The target is a PTS EIIB type-3 domain-containing protein from Entomoplasmatales.

Target sequence: MKEIKGLILCSGGYSSSIISNRLNELGEEYNLKFEEGGYGNDNISALGDKYDLILFAPHLSMYFDEYEDVLLEKNVPLIQIESREYVSSNVEILFNRILEVLSL

Starting nanobody, numbered sequentially along the chain: QVQLQESGGGLVQPGGSLRLSCAASGSISSINAMGWYRQTPGNQRELVATISSFGAIKYADSLKGRFTISRENAENTVYLQMNSLKPEDTAIYYCKYGRYVRGGSSEDYWGQGTQVTVSS

Folding the sequences together gives this model.
């Protein structure tokens, strides 16, 4: 299978490393890899060129529509992570949504 | 809009083979899945097989490896090779194309259906 690159955008750093590690474990079967990034560090269009999927941490919801408009033109899905999914015990709920979006 | 052109159905004897094809055209997304569903009268459409643009394949648990799905990404065409056909495989076979849309939803397009009849 082709390698699939995902990006988790969070505010102010890498506090989500537990979630990204768990998603990377679940994604091994699909050759699906996740990186973490800070919101605002890169141009939206450049992110769409580099990644196949982008996820917003729960606190970034106010920027969702702007990013989605740009990313849809590049055919890159944007997923808003829900607060209940942003914990280790519920990450499989998020992962199943990711699989559905990517048609995996 | 996406248009689906199906071909390859027909009448075949038990034990025979058919190859279905489906070509998608129009507003094609790079992230998508294509596949085949089948339907008998009075029943819901059931999954036969899907293949994603990333190459991930799923088959219905009940099909026991008689069917093979494949895909030509350059032409957005999916194929279903059906071997060792049985009367129980008689159905209308529908091509499906699915893509991501705004808000994380999938938008699905369906072909017109092609009849497969397995009868002596």
């Amino acid at each position: 299978m082709k390698e699939i690159k995902g990006l988790i955008l969070c505010s102010g750093g890498y506090s989500s490393s537990i979630i990204s590690n768990r998603l990377n474990e679940l994604g091994e079967e699909y050759n699906l890899k996740f990186e973490e990034g800070g919101y605002g560090n890169d141009n939206i269009s450049a992110l769409g060129d580099k990644y196949d999927l982008i996820l917003f941490a729960p606190h970034l919801s106010m920027y969702f529509d702007e990013y989605e408009d740009v990313l849809l033109e590049k055919n890159v899905p944007l997923i808003q992570i829900e607060s209940r999914e942003y914990v280790s015990s519920n990450v499989e709920i998020l992962f199943n949504r990711i699989l559905e979006v990517l048609s995996l | 809009q996406v248009q689906l052109q199906e071909s390859g159905g027909g009448l075949v004897q038990p034990g025979g083979s058919l190859r279905l094809s489906c070509a998608a055209s129009g507003s094609i997304s790079s992230i998508n899945a294509m596949g085949w569903y089948r339907q008998t009268p009075g029943n819901q459409r059931e999954l036969v097989a899907t293949i994603s643009s990333f190459g991930a394949i799923k088959y219905a648990d009940s099909l026991k490896g008689r069917f093979t799905i494949s895909r030509e990404n350059a032409e957005n065409t999916v194929y279903l090779q059906m071997n060792s056909l049985k009367p129980e495989d008689t159905a209308i076979y529908y091509c499906k194309y699915g893509r991501y849309v705004r808000g994380g939803s999938s938008e699905d397009y369906w072909g017109q259906g092609t009849q497969v009849t397995v009868s002596s």

The complexes described here are computer models, so every binding outcome is a prediction rather than a measurement.

The first design puts phenylalanine in place of the nanobody's Ile31 and lysine in place of Gly98. Ile31, in CDR1, rests on the target's Pro77 and Leu102, while Gly98, in CDR3, has no stable contact. Predicted binding is reduced. The model cannot place the nanobody with confidence, and either mutation could be responsible.

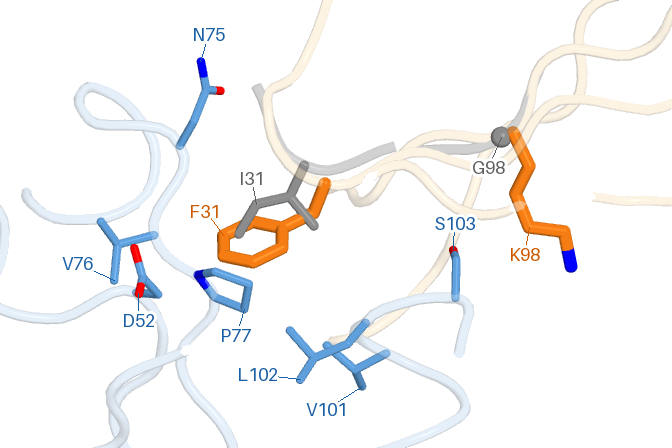
Phenylalanine at 31 and lysine at 98 near the target's Pro77, Val101 and Leu102, with old side chains gray, new ones orange and target residues blue. The close-ups each come from a single predicted structure, whose polar contacts are dashed; the description keeps to bonds found in a majority of the models.

Returning to the starting sequence, we put phenylalanine in place of Ile31 alone, over the same proline and leucine. Again predicted binding is reduced, with no reliable pose. In this setting, a rigid ring probably fits that hydrophobic patch less well than isoleucine.

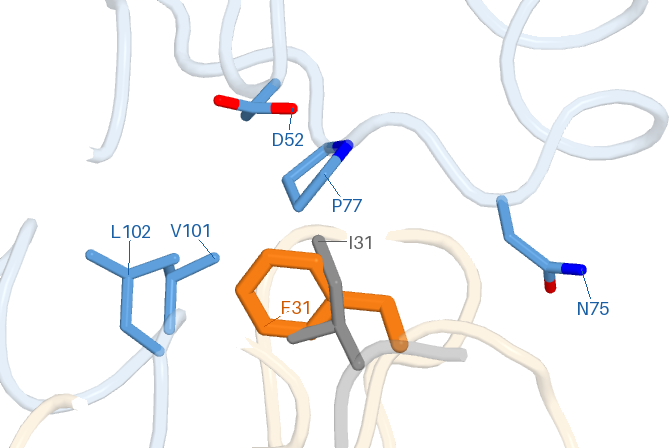
Phenylalanine at 31, with the target's Asn75, Pro77 and Leu102.

Next come isoleucine in place of Tyr100 and glutamate in place of Arg102, both in CDR3. The tyrosine packs against the target's Pro77 and Val101. The arginine lies along the target's Glu68 and Leu72 and forms salt bridges with Glu68 and Asp69. Predicted binding is reduced, and the pose is uncertain. Glutamate would likely be repelled by that acidic helix, though losing the aromatic ring may also matter.

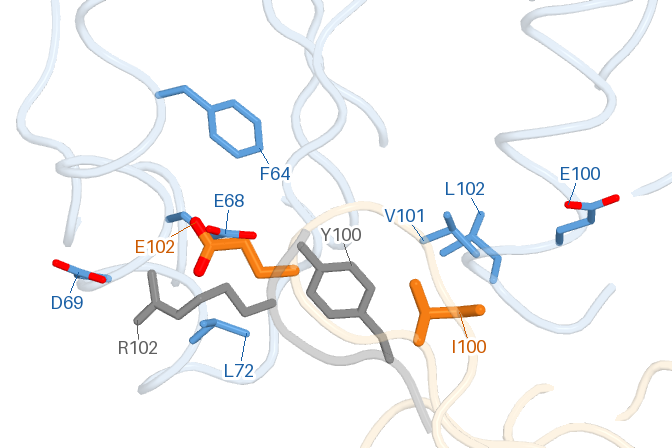
Isoleucine at 100 and glutamate at 102, overlaid on the earlier pose, with the target's Glu68, Asp69 and Val101.

In CDR1, tyrosine goes in place of Asn32 and threonine in place of Ala33. Both original residues only graze the target's Ser103. The result is reduced predicted binding and no dependable pose. Such light contacts offer little explanation.

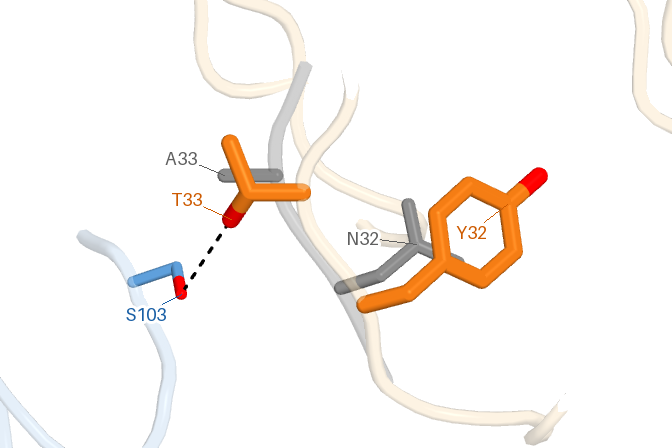
Tyrosine at 32 and threonine at 33, beside the target's Ser103.

Another design has tyrosine in place of Ser53, a CDR2 residue with no lasting hold on the target. Predicted binding is reduced, and the nanobody finds no convincing position. With no contact to lose, the cause is unclear, though the ring may crowd the loop.

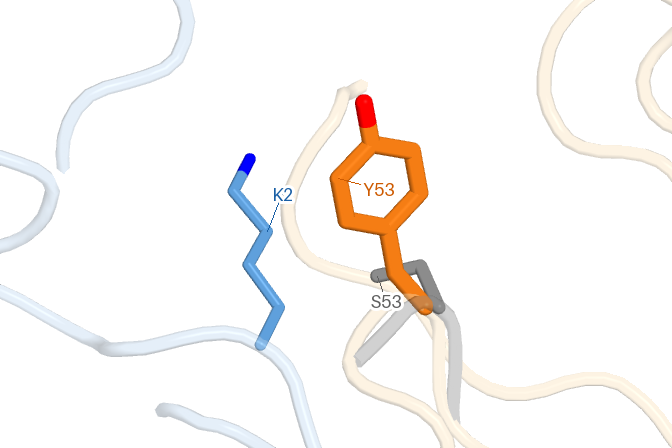
Tyrosine at 53, with the target's Lys2.

We then try arginine in place of Ala33 and tryptophan in place of Lys58. The alanine brushes the target's Ser103, and the CDR2 lysine hydrogen-bonds to the backbone of the target's last residue, Leu104. Here predicted binding is reduced, without a trustworthy pose. Two bulky side chains may be too much beside the end of the target chain.

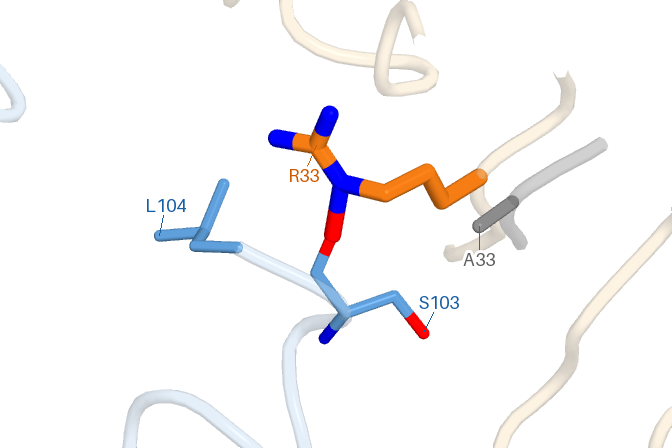
Arginine at 33, near the target's Ser103 and Leu104.

Back in CDR3, tryptophan goes in place of Tyr100, which lies on the target's Pro77 and Val101, and leucine in place of Arg102, the partner of the target's Glu68 and Asp69. Predicted binding is reduced, and the placement is unreliable. Leucine cannot form the salt bridges, which is a plausible cause, but the two mutations are not separated.

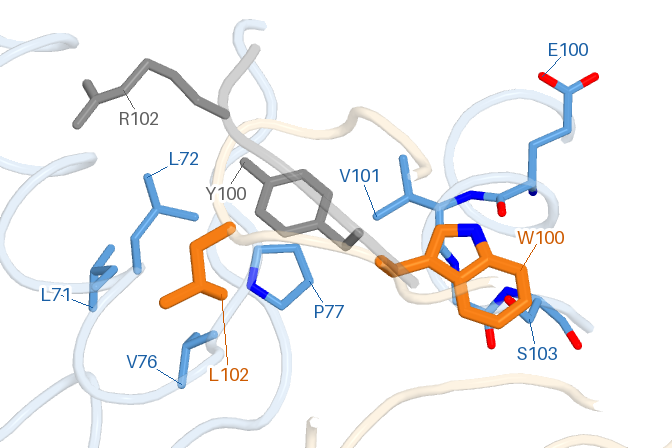
Tryptophan at 100 and leucine at 102, overlaid on the earlier pose, with the target's Leu72, Pro77 and Val101.

The next design has lysine in place of Gly98 and threonine in place of Ser106, two CDR3 residues without steady contacts. Predicted binding is improved, and this becomes the working design. Both new side chains reach the target's Glu100: lysine forms a salt bridge, while threonine packs against it and makes a hydrogen bond. A positive charge and a hydroxyl both suit a carboxylate, so the pair probably helps by engaging an unused acidic group.

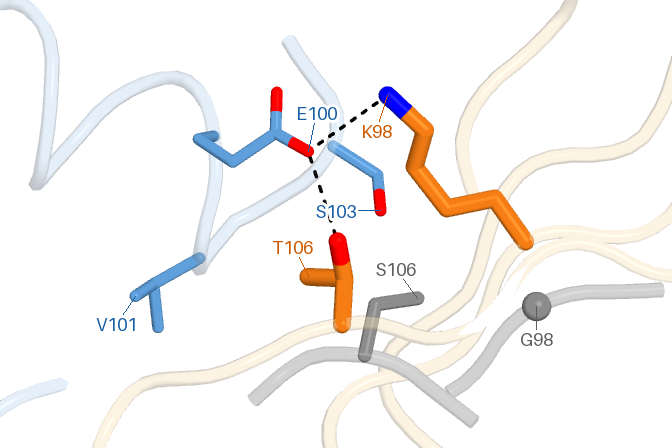
Lysine at 98 and threonine at 106, with the target's Glu100, Val101 and Ser103.

To this we add leucine in place of Ser30 and threonine in place of Gly103. The CDR1 serine sits against the target's Asn75, and the CDR3 glycine's backbone hydrogen-bonds to the target's Glu68. Predicted binding is reduced, with the pose in doubt. The close backbone approach may need glycine, or leucine may be too large at 30.

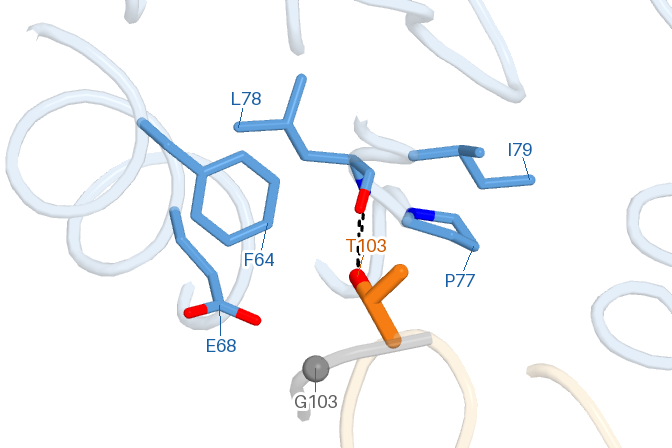
Threonine at 103, with the target's Phe64, Glu68 and Pro77.

Now leucine goes in place of Phe54 and alanine in place of Thr106. Phe54, in CDR2, nestles among the target's Ile4, Asp52, Leu102 and Leu104, and its backbone bonds to that of the target's Lys2. Thr106 holds the target's Glu100. Predicted binding is greatly reduced, and no credible pose emerges. Leucine probably underfills the hydrophobic site, while alanine has no hydroxyl for the glutamate, so both may contribute.

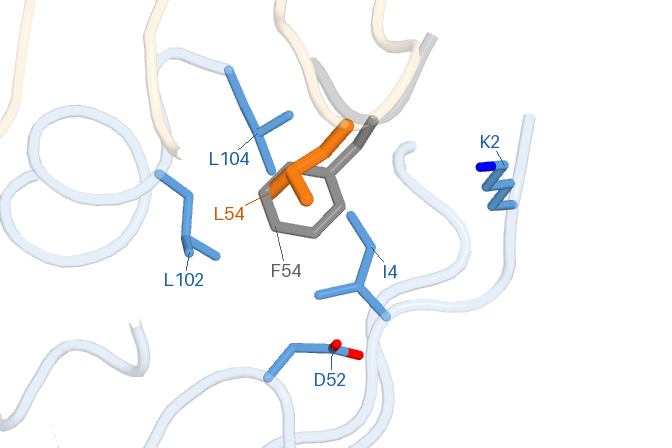
Leucine at 54, among the target's Ile4, Asp52, Leu102 and Leu104.

Phenylalanine in place of Ile31 is then tested on the working design, where the isoleucine still covers the target's Pro77 and Leu102. Predicted binding is reduced and the pose unresolved. The added contacts in CDR3 apparently do not help the ring fit.

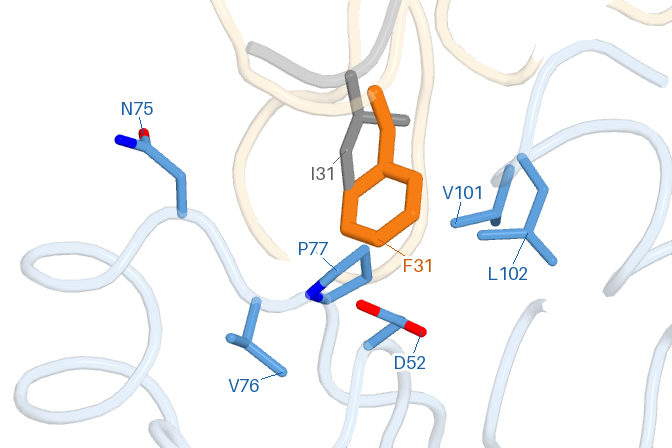
Phenylalanine at 31, near the target's Asn75, Pro77 and Leu102.

The following design combines arginine in place of Ala33, which skims the target's Ser103, with serine in place of Arg102, which pairs with the target's Glu68 and Asp69. This time predicted binding is greatly reduced, with no secure placement. Every replacement of Arg102 has accompanied a loss, suggesting that its charge matters, although it is never mutated alone and Arg33 has also appeared in a losing design.

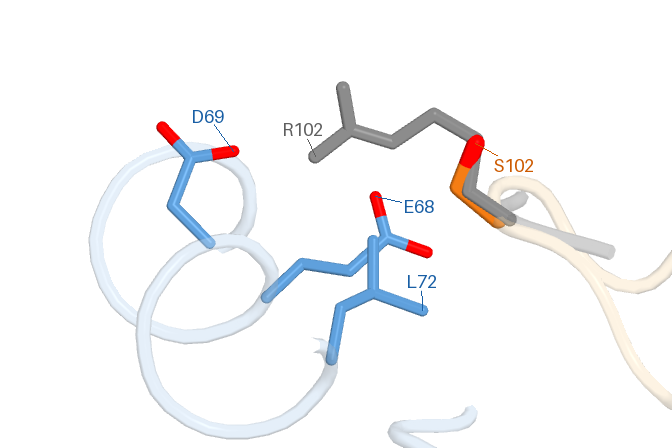
Serine at 102, with the target's Glu68, Asp69 and Leu72.

Histidine in place of Asn32 comes with methionine in place of Lys58. In the working design, the original residues make only glancing contact with the target's Ser103 and Leu104, respectively. Predicted binding is essentially unchanged, so neither mutation is kept. Histidine still grazes the serine, methionine finds no steady partner, and the nanobody's Phe54 loses its backbone bond to the target's Lys2. None of the lost contacts seems to contribute much here.

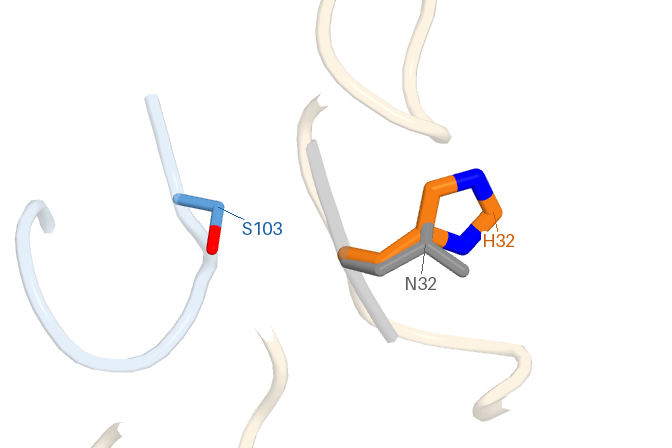
Histidine at 32, beside the target's Ser103.

Next is isoleucine in place of Ala56, a CDR2 residue that touches the target's Met1. Predicted binding is improved, and the mutation joins the working design. Isoleucine keeps that contact and also reaches the target's Tyr30 and Leu104. The larger nonpolar side chain probably buries more hydrophobic surface, outweighing the loss of the backbone bond between the nanobody's Phe54 and the target's Lys2.

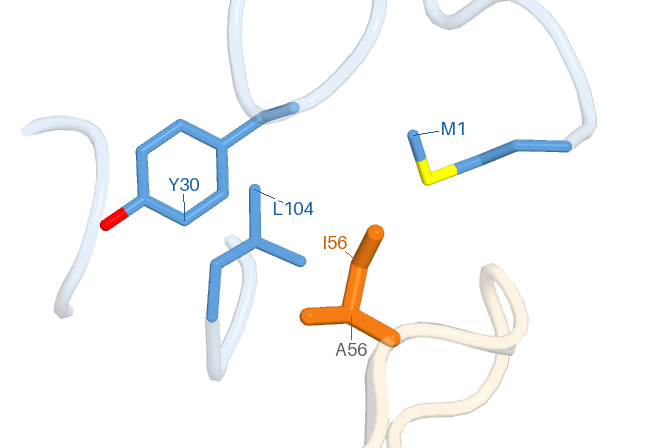
Isoleucine at 56, with the target's Met1, Tyr30 and Leu104.

We now pair phenylalanine in place of Ile31 with asparagine in place of Ser52. The isoleucine lies on the target's Pro77 and Leu102, and the CDR2 serine lightly touches the target's Ser103 and Leu104. Predicted binding is reduced. Phe31 keeps the old packing and adds contact with the target's Asn75, including a backbone hydrogen bond, while Asn52 bonds to the backbone of the target's Leu102. The nanobody's Ile56, Lys58 and Tyr100 also gain contacts, but its Thr106 lets go of the target's Glu100. That loss may count, though the contacts do not clearly explain the result.

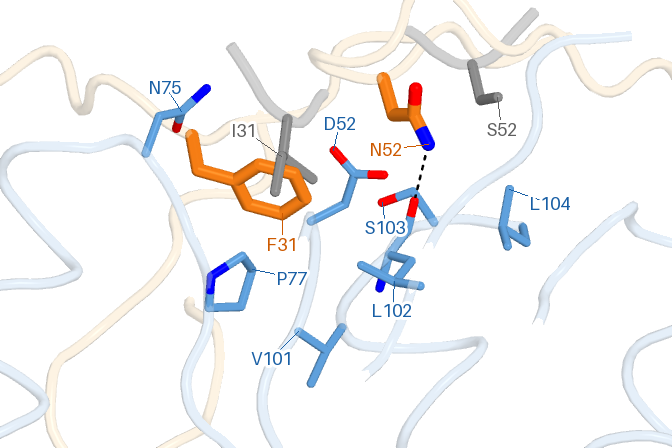
Phenylalanine at 31 and asparagine at 52, with the target's Asn75, Pro77 and Leu102.

Another design takes threonine in place of Ser30, which rests on the target's Asn75, and tryptophan in place of Tyr100, now lying across the target's Leu72, Pro77 and Val101. Predicted binding is improved, and both pass into the working design. Threonine makes only faint contact with Asn75, whereas tryptophan keeps the tyrosine's partners and extends to the target's Asn75 and Val76. The broader ring may cover this largely nonpolar patch better, although neither mutation is tested alone. Its success here points to Leu102 as the likelier problem in the earlier nanobody carrying Trp100.

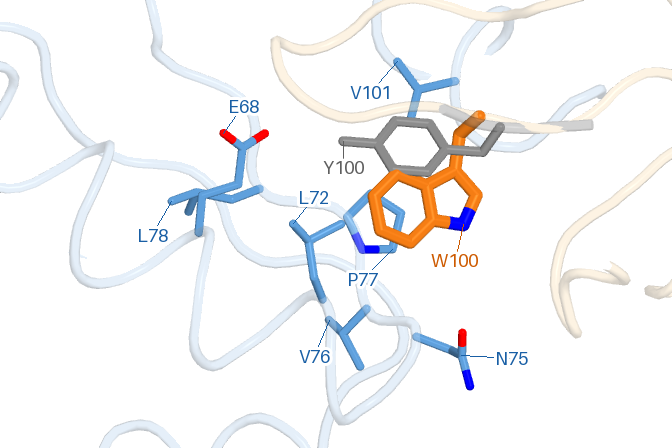
Tryptophan at 100, with the target's Leu72, Asn75, Val76, Pro77 and Val101.

On this background we repeat phenylalanine in place of Ile31 and asparagine in place of Ser52. As before, the isoleucine packs against the target's Pro77 and Leu102, and the serine skims its Ser103 and Leu104. Predicted binding is improved, making this the working design. Phe31 gives up the packing but bonds through its backbone to the target's Asn75, and Asn52 bonds to the backbone of the target's Leu102 and Ser103.

The neighbors adjust too. The nanobody's Asn32 now hydrogen-bonds to the target's Ser103 and Val101 backbone, and Thr30 meets the target's Leu72. Meanwhile Ile56, Lys98 and Trp100 release the target's Tyr30, Glu100 and Leu72, respectively. Only Thr30 and Trp100 distinguish this design from the previous attempt, so they presumably permit a shifted fit with better hydrogen bonding.

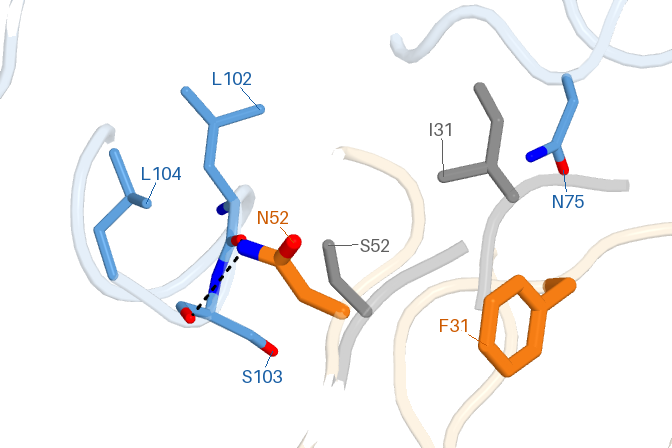
Phenylalanine at 31 and asparagine at 52, with the old binder overlaid on the new pose, near the target's Asn75, Leu102 and Ser103.

In CDR1, valine then goes in place of Thr30, which packs against the target's Leu72, and glutamate in place of Asn32, which bonds to the target's Ser103 and Val101 backbone. Predicted binding is greatly reduced. Valine only brushes the target's Leu72 and Asn75. Glutamate bonds to Ser103 and packs against Val101 but loses the bond to its backbone, and the nanobody's Arg102 regains a salt bridge with the target's Glu68. Unlike asparagine, a charged glutamate side chain cannot donate a hydrogen bond and is costly to bury, which may explain the drop, together with the looser packing at 30.

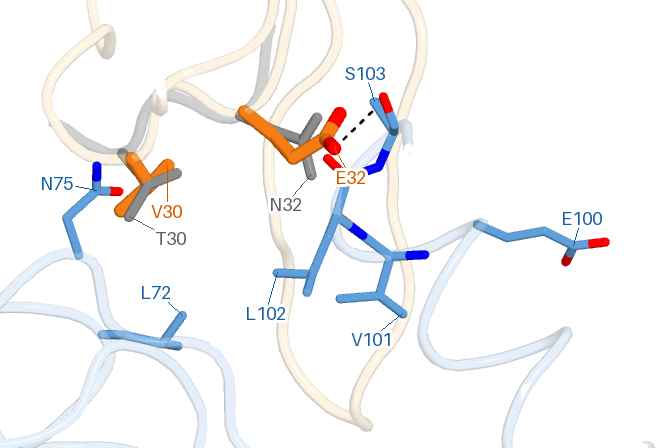
Valine at 30 and glutamate at 32, with the target's Leu72, Asn75, Val101 and Ser103.

The best design overall therefore carries Thr30, Phe31, Asn52, Ile56, Lys98, Trp100 and Thr106. Its predicted binding is greatly improved over the start, and its interface is modeled with confidence.

Final sequence: QVQLQESGGGLVQPGGSLRLSCAASGSISTFNAMGWYRQTPGNQRELVATINSFGIIKYADSLKGRFTISRENAENTVYLQMNSLKPEDTAIYYCKYKRWVRGGSTEDYWGQGTQVTVSS

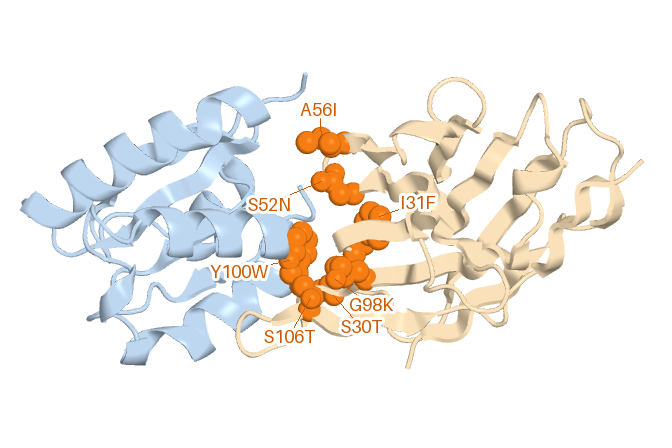
The final complex, with the target pale blue, the nanobody pale orange and the side chains that differ from the start as orange spheres.

For this target, the predictions favor a binder that covers neighboring hydrophobic patches and hydrogen-bonds to the exposed backbone near the C-terminus. That means phenylalanine at nanobody position 54 against the target's Ile4 and Leu102, isoleucine at 56 against its Leu104, and a broad aromatic ring at 100 over its Pro77 and Val101. Neutral amides at nanobody positions 32 and 52 suit the target's backbone from Val101 to Ser103. The target's acidic Glu68 and Asp69 are best met by arginine at nanobody position 102, followed by glycines whose backbones bond to Glu68. Lysine at 98 and threonine at 106 help as a pair when they reach the target's Glu100, although those contacts do not persist in the final model.

The predictions argue against removing the positive charge at nanobody position 102, shrinking 54, placing an acid at 32, or adding bulk at 33, 53 or 103, though most of these mutations are seen only in pairs. Phenylalanine at 31 is favored only in the company of Thr30, Asn52 and Trp100, so it should be judged together with those residues.